The target is a K Homology domain-containing protein from the TACK group.

Target sequence: MSEKNVSGRLPVPFDQSKIGLLIGKDGTNKARLEEAFNVKIEVKPEEGIVYVEPREGATLYNVYVAEKALKALSIGFSIDDVLLLKDDVYDLEIIDLGEVAKNREDLLRIKARVIGTGGRFKKALEDMTGAKIAVGEKQIGIIGDFEQNKLIKDALTRLIAGQSHQAVMKFLERYSFELKRRRMELWERIQGM

Starting minibinder sequence: MSEEELKEEIRRRIRPYERFLKRMAEKVVEEAAREKGKPPLSEEKRKDIQELALKVLSKVMESYLRNGEWNEEFVRELRKALEKVYRFLVKFL

Here is the predicted structure of the unmutated complex.
Amino acid sequence: MSEKNVSGRLPVPFDQSKIGLLIGKDGTNKARLEEAFNVKIEVKPEEGIVYVEPREGATLYNVYVAEKALKALSIGFSIDDVLLLKDDVYDLEIIDLGEVAKNREDLLRIKARVIGTGGRFKKALEDMTGAKIAVGEKQIGIIGDFEQNKLIKDALTRLIAGQSHQAVMKFLERYSFELKRRRMELWERIQGM
Amino acid sequence: MSEEELKEEIRRRIRPYERFLKRMAEKVVEEAAREKGKPPLSEEKRKDIQELALKVLSKVMESYLRNGEWNEEFVRELRKALEKVYRFLVKFL
């Protein structure tokens, strides 16, 4: 008789199409994740589940953050972007398109607007804010610090509500300009010493 | 605000939630015992659960205190963070 779940071990449903990315060449990506988050990761590809448990000396918080990292990977972030989450300054925000889209057609329309022609709008959002964005099947993921994530969530909310790309870019440019002004003012004060 | 002053302010603002966090830990323990037929959790594991919840709450509070926002959005984000911790703990245990 086998246990379905061993105590102290977190089951994480995982996109089977992304298992190769999780493991990486010669297991290197899995090893990087385990080291970064101080966890042990066991992949059960036939079950579509990944198990996470703490390494010696790790806490529940390590497993909690590791689950977040696995969710990010499953959405479509690169391994390098996912590894940002080892630093508590960065966090993953998820927009569930199933909760905001009216139907399948609307979901596809929202995804297309976020990506933009040739991926240009998504890249513009990333360049303007510094955040990382991934567009998954039914989710949009955002990895950034507190301000970056809030700004992207606000921008995407406007876009989903029907504002034009131009209006959203104007919103982002206004915030970007204000941040640059504050940095320039601080720099001028230092230089005047 | 210095880092030490920020940590002290976070401790002060978390204190009202301590009773709620203890009740959440008890509810998680009860659910695990009923749903999975496992023995009651040790006092050490219950403490670990409370520490996780406190750490997650402190992170949210720090973010909002550093940015000078203490509003209705902050309260909603605290509630979301607690629900995420609760769902994590139910799966983990």

Every structure here is computed, and every change in binding is a prediction rather than a measurement.

Round 1 gives the binder histidine in place of Leu52 and isoleucine in place of Phe92. It ranks far worse than the starting design, with no reliable placement on the target. Leu52, in helix 2, originally rests against the target's Leu60, Tyr61 and Tyr64, while Phe92, in helix 3, covers target residues Gly8 to Leu10, Leu60 and Val63. Added polarity at one site or the missing ring at the other could be responsible.

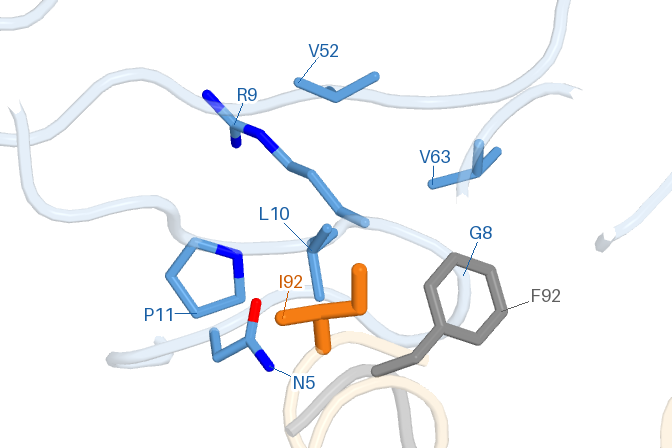
Isoleucine in place of Phe92, overlaid on the earlier pose near target Gly8, Arg9, Leu10 and Val63, with the old side chain gray, the new one orange and target residues blue. Throughout, dashed lines are the polar contacts of just the one model drawn; a bond that most other predictions lack is treated as absent in the text.

Round 2 puts valine in place of Leu52 and isoleucine in place of Lys55. The predicted loss is large, and the binding position is again uncertain. Both original residues lie against the target's Tyr61. Their shorter, beta-branched replacements may reach it poorly and are less suited to a helix.

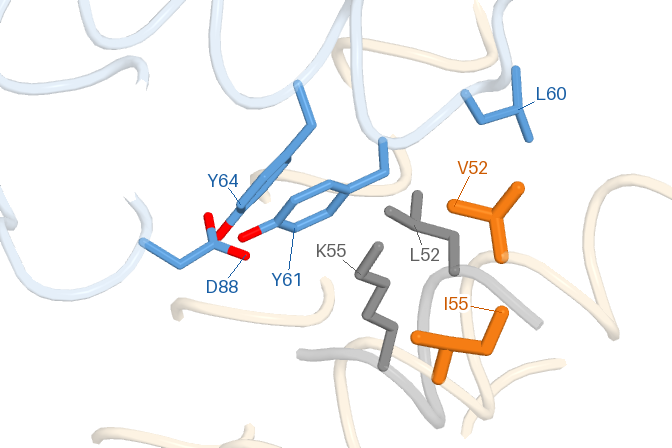
Valine in place of Leu52 and isoleucine in place of Lys55, overlaid on the earlier pose beside target Leu60, Tyr61 and Tyr64.

With glutamine in place of Glu73 and isoleucine in place of Phe88, round 3 scores far below the starting design. The pair removes the charge that forms a salt bridge with target Lys150 and the ring that meets target Leu10, Val63 and Tyr64. No trustworthy complex emerges to show which matters more.

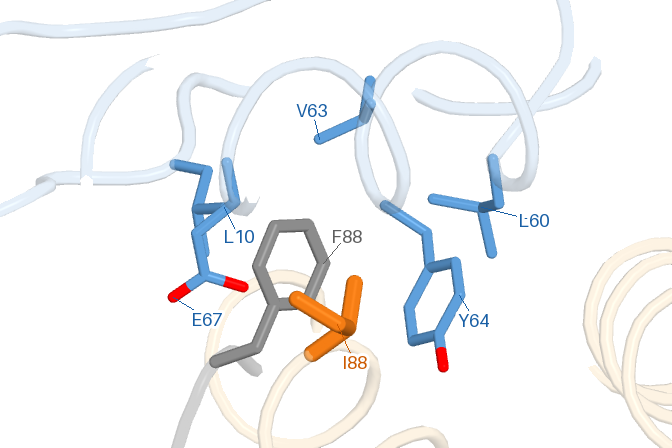
Isoleucine in place of Phe88, with target Leu10, Val63 and Tyr64.

Round 4 tries phenylalanine in place of Ile49, in helix 2, and ranks about the same. The ring settles against the target's Leu60, which isoleucine only grazes, but the binder's Asp48 loses its hold on that leucine. One contact may simply be traded for another, and the starting design stays.

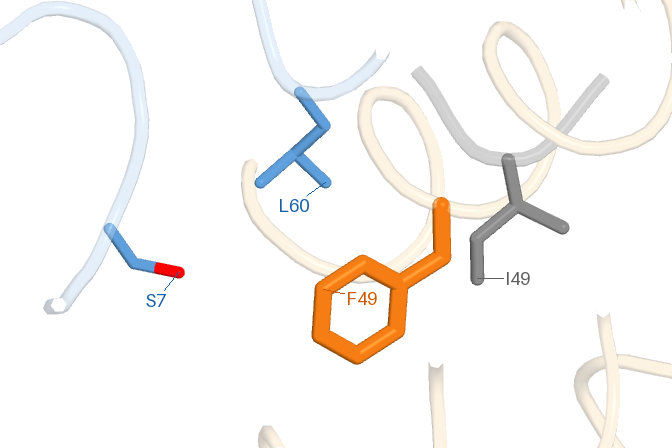
Phenylalanine in place of Ile49 near target Ser7 and Leu60, with the old binder overlaid on the new pose.

Serine in place of Lys36 and phenylalanine in place of Lys91 make up round 5, which ranks far worse and cannot be placed with confidence. Lys36 has no lasting contact with the target, whereas Lys91 pairs with the target's Glu67. Losing that salt bridge is the likelier cause, though serine could also unsettle helix 1.

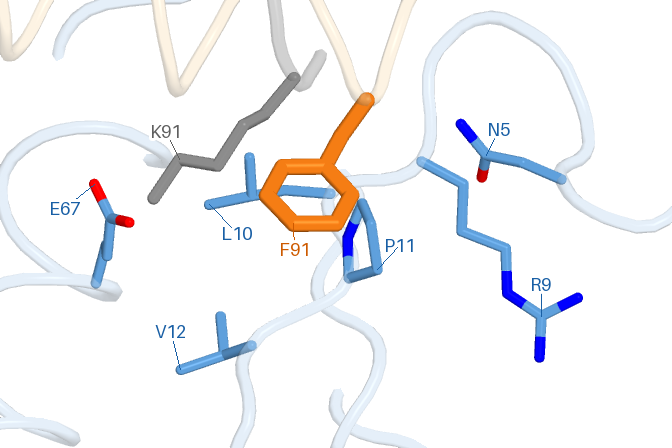
Phenylalanine in place of Lys91, overlaid on the earlier pose near target Arg9, Leu10 and Glu67.

Round 6 brings arginine in place of Glu8 and asparagine in place of Asp48, with no clear predicted change. Binder position 8 stays clear of the target with either charge. Asp48 lies against target Leu60, while asparagine only brushes it, Asn5 and Val6. That contact appears dispensable, and neither substitution is kept.

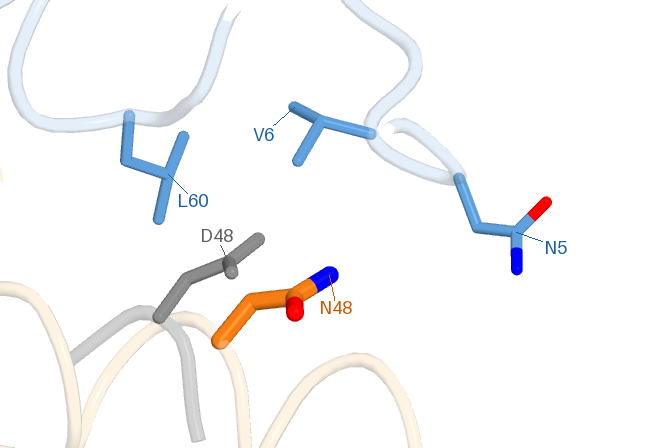
Asparagine in place of Asp48 near target Asn5, Val6 and Leu60, with the old binder overlaid on the new pose.

Round 7 puts methionine in place of Glu69 and tyrosine in place of Phe92. It ranks better and becomes the best design so far. In the binder's loop, a salt bridge to target Lys150 gives way to methionine lying against that lysine and Phe146. Lysine's long hydrocarbon stem can suit such a nonpolar partner. Tyr92 keeps target Gly8 and Leu60 but loses Arg9, Leu10 and Val63, and the binder's Leu6 picks up target Trp187. Neither substitution can be credited alone.

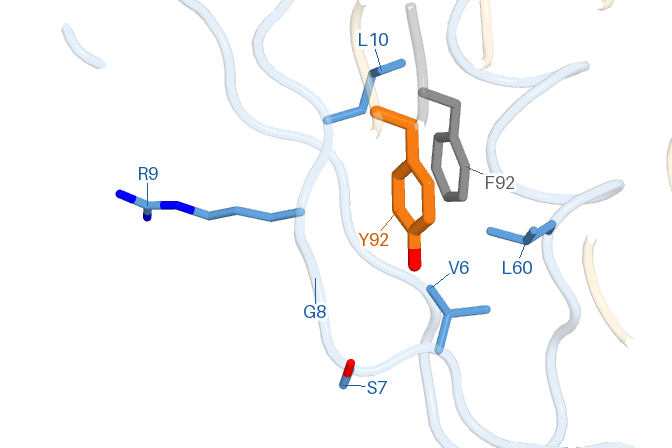
Tyrosine in place of Phe92 near target Gly8, Leu10 and Leu60, with the old binder overlaid on the new pose.

Phenylalanine in place of Asn67 and tryptophan in place of Tyr92 follow in round 8. The result is a predicted gain, and both are carried forward. Asn67, in helix 2, touches target Phe146 and hydrogen-bonds to Arg183; phenylalanine gives up that bond but nestles among Phe146, Glu147, Leu179 and Arg183. Trp92 spreads across target Ser7 to Leu10, Pro54, Leu60 and Val63. Larger rings plausibly bury more nonpolar surface at both patches, though their shares are unknown.

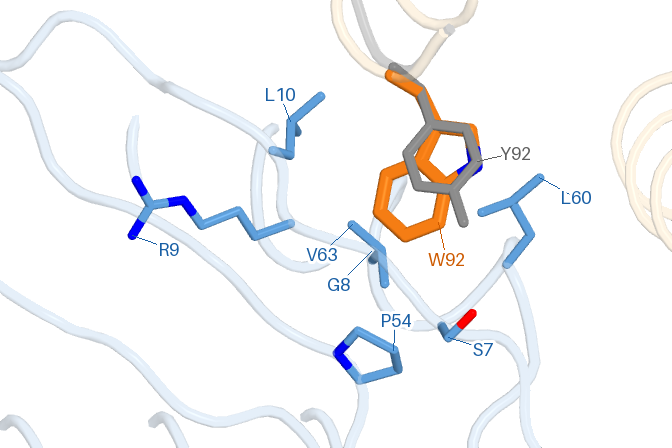
Tryptophan in place of Tyr92, with target Ser7 to Leu10, Pro54, Leu60 and Val63.

Round 9, with isoleucine in place of Phe67 and leucine in place of Phe88, scores below the best design so far. Ile67 keeps target Phe146 and Leu179 and gains Lys150, but loses Glu147 and Arg183. Leu88 holds target Leu10 and Tyr64 while letting go of Leu60 and Val63. Both replacements are hydrophobic, so the loss suggests that size and shape matter at one or both sites.

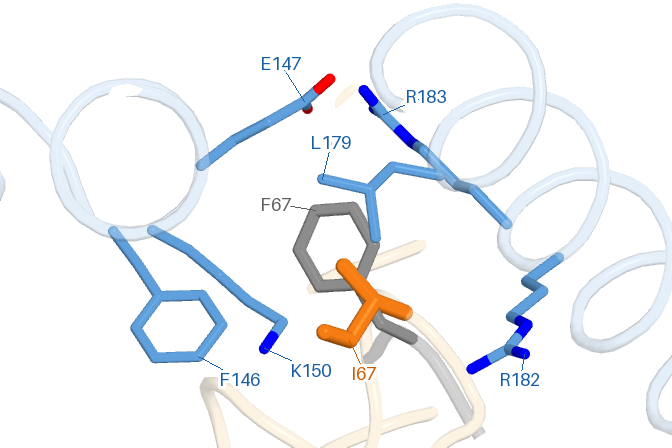
Isoleucine in place of Phe67, with target Phe146, Glu147, Lys150, Leu179 and Arg183.

In round 10, tyrosine in place of Ile49 ranks better and is adopted. A glancing touch on target Leu60 becomes proper packing, and the binder's Leu6 regains target Trp187, a contact lost in round 8. Phenylalanine also reaches Leu60 in round 4 without a predicted gain, so a ring alone is not the explanation. The hydroxyl or the intervening substitutions may matter, but the contacts do not say which.

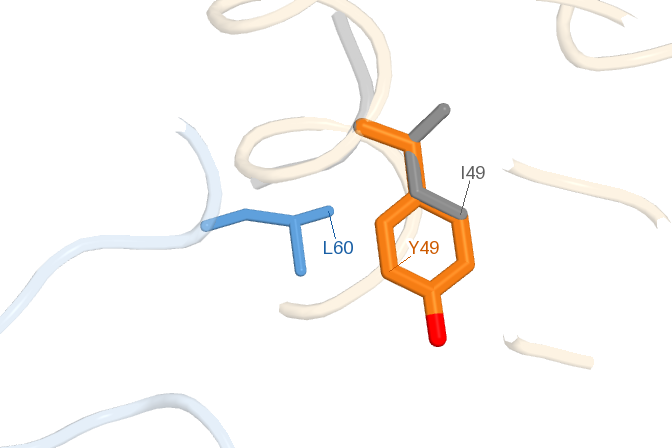
Tyrosine in place of Ile49, with target Leu60.

Round 11 uses asparagine in place of Phe67 and glycine in place of Met69, for a predicted loss. Asparagine retains only target Phe146 from the ring's former neighbors. Glycine has no side chain to fill methionine's spot, by now against target Lys150 and Arg182. Together they probably leave this patch poorly covered.

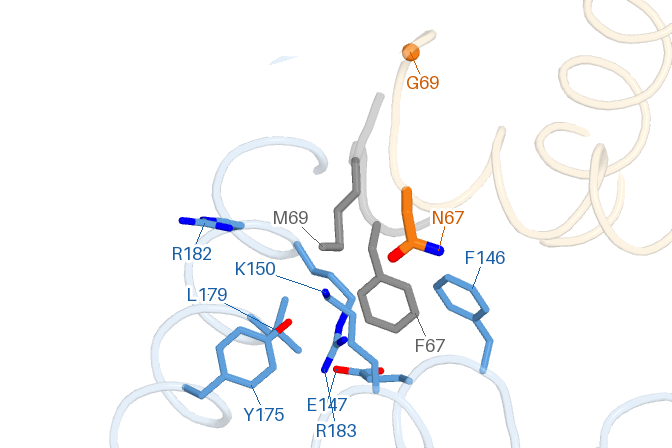
Asparagine in place of Phe67 and glycine in place of Met69, with target Phe146, Lys150, Leu179, Arg182 and Arg183.

With leucine in place of Arg13 and glutamine in place of Arg66, round 12 scores level with the best design so far. The arginines sit near like charges, the target's Arg189 and Arg183 respectively. Leu13 instead meets target Ile190, and Gln66 skims Arg182, Arg183 and Leu186. Any relief from repulsion may be offset as the binder's Met1 and Leu6 lose target Ile190 and Leu186. The pair is not kept.

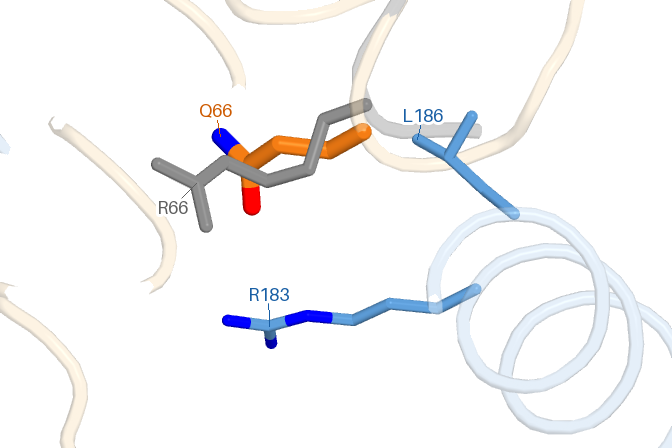
Glutamine in place of Arg66, with target Arg183 and Leu186.

Round 13 tests arginine in place of Lys84, in helix 3, and the ranking holds steady. Both side chains are long and positive, and both only graze the target's Tyr64. Lysine stays.

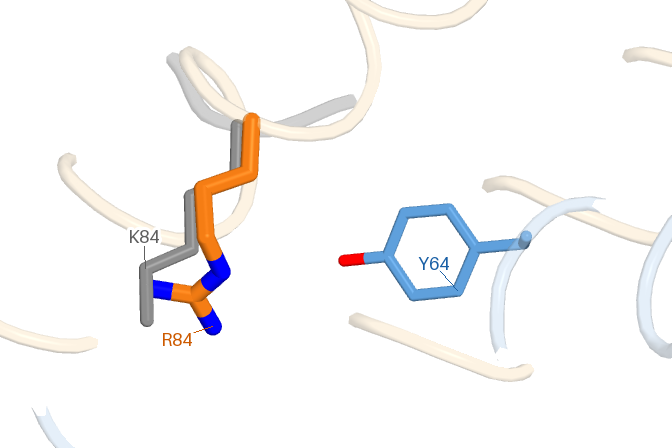
Arginine in place of Lys84, with target Tyr64.

Arginine in place of both Lys38 and Lys80 leaves round 14 ranking about the same, and neither is retained. Position 38, in a binder loop, makes no lasting target contact either way. Position 80 remains positive beside the target's Lys153, so any repulsion there presumably persists.

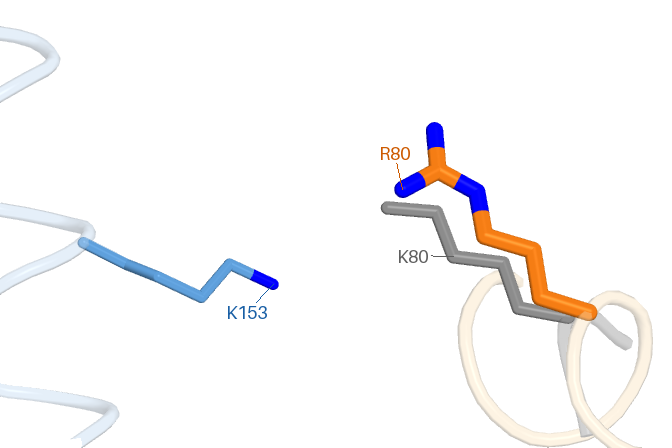
Arginine in place of Lys80, with target Lys153.

Round 15 puts lysine in place of Glu62, in helix 2, and ranks worse. Neither side chain steadily touches the target. Elsewhere, the binder's Met1 loses target Trp187 and Ile190, and Leu6 loses Leu186. The charge reversal may act indirectly, but round 12 sheds some of the same contacts without penalty, so they explain the result incompletely.

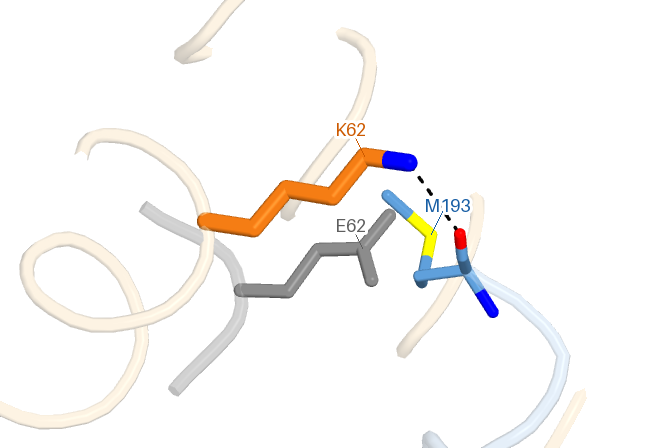
Lysine in place of Glu62, with target Met193.

Round 16 combines arginine in place of Lys38 with arginine in place of Lys84, giving neither predicted gain nor loss. Position 38 still has no steady partner, while Arg84 now hydrogen-bonds to target Tyr64. That bond, absent in round 13, seems marginal, and the lysines remain.

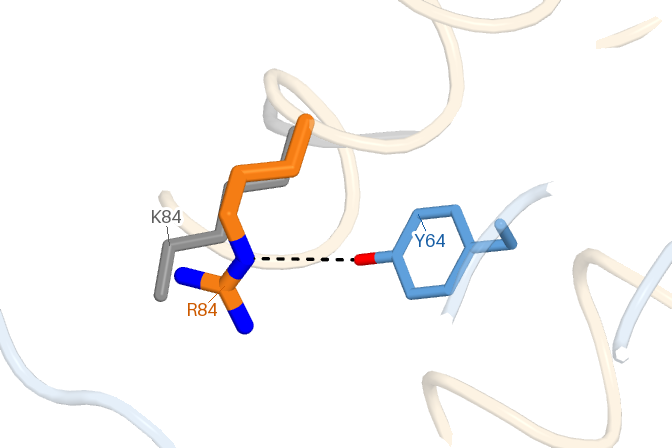
Arginine in place of Lys84, with target Tyr64.

Phenylalanine in place of Leu52 joins arginine in place of Lys84 in round 17, which ties with the best design so far and is set aside. The ring meets the same target residues as leucine, Leu60, Tyr61 and Tyr64, and Arg84 again bonds to Tyr64. Since Arg84 alone changes little, position 52 appears to accept a larger nonpolar group without profiting from it.

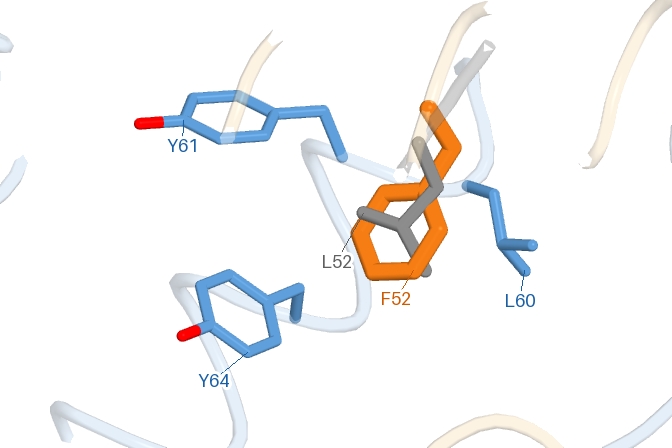
Phenylalanine in place of Leu52, with target Leu60, Tyr61 and Tyr64.

Round 18 has arginine in place of Lys80 on its own, and the ranking is essentially unchanged. As in round 14, a positive charge still faces target Lys153, and the substitution is not kept.

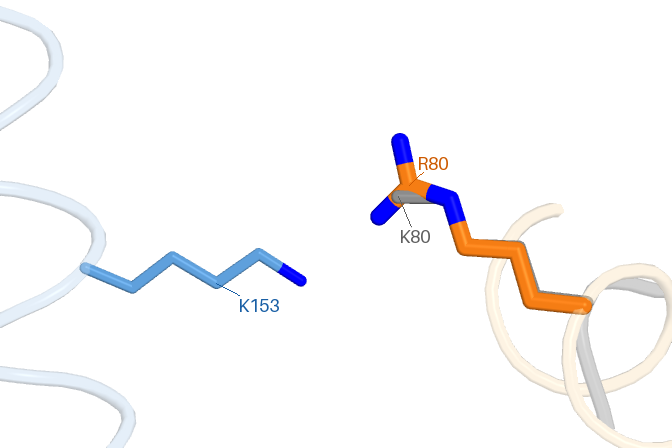
Arginine in place of Lys80, with target Lys153.

The best design overall comes from round 10, carrying Tyr49, Phe67, Met69 and Trp92. It ranks far better than the start, and its interface is predicted with confidence.

Final sequence: MSEEELKEEIRRRIRPYERFLKRMAEKVVEEAAREKGKPPLSEEKRKDYQELALKVLSKVMESYLRFGMWNEEFVRELRKALEKVYRFLVKWL

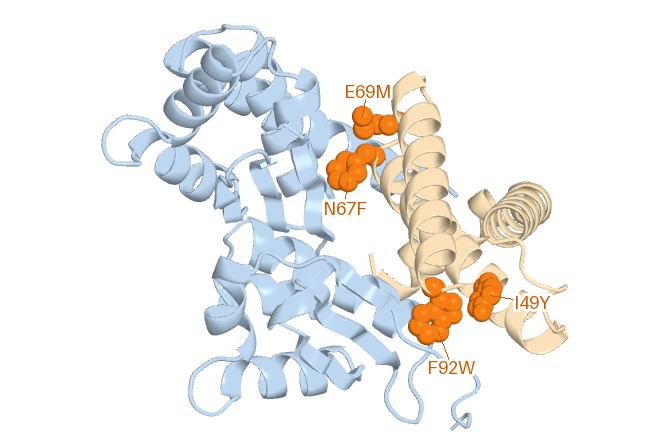
The whole final complex, with the target pale blue, the binder pale orange and the side chains that differ from the start as orange spheres.

The predictions favor a binder that covers two patches of this target with large nonpolar side chains. Around target Leu10, Leu60, Tyr61, Val63 and Tyr64, that means tryptophan at binder position 92, phenylalanine at 88, tyrosine at 49, and leucine or phenylalanine at 52. Around target Phe146, Lys150, Leu179, Arg182 and Arg183, it means phenylalanine at 67 and methionine at 69. The binder's Met1 and Leu6 add nonpolar contacts along target Leu186, Trp187 and Ile190. The favored design also keeps salt bridges from binder Lys59 to target Asp88 and Asp91, Glu73 to Lys150, Glu77 to Lys153, and Lys91 to Glu67.

The predictions disfavor smaller side chains at binder positions 52, 67, 69, 88 and 92, histidine at 52, and removing the charge at 73 or 91, although all that evidence comes from paired substitutions. Lysine at 62 is disfavored on its own, and trading lysine for arginine at 38, 80 or 84 offers no predicted benefit.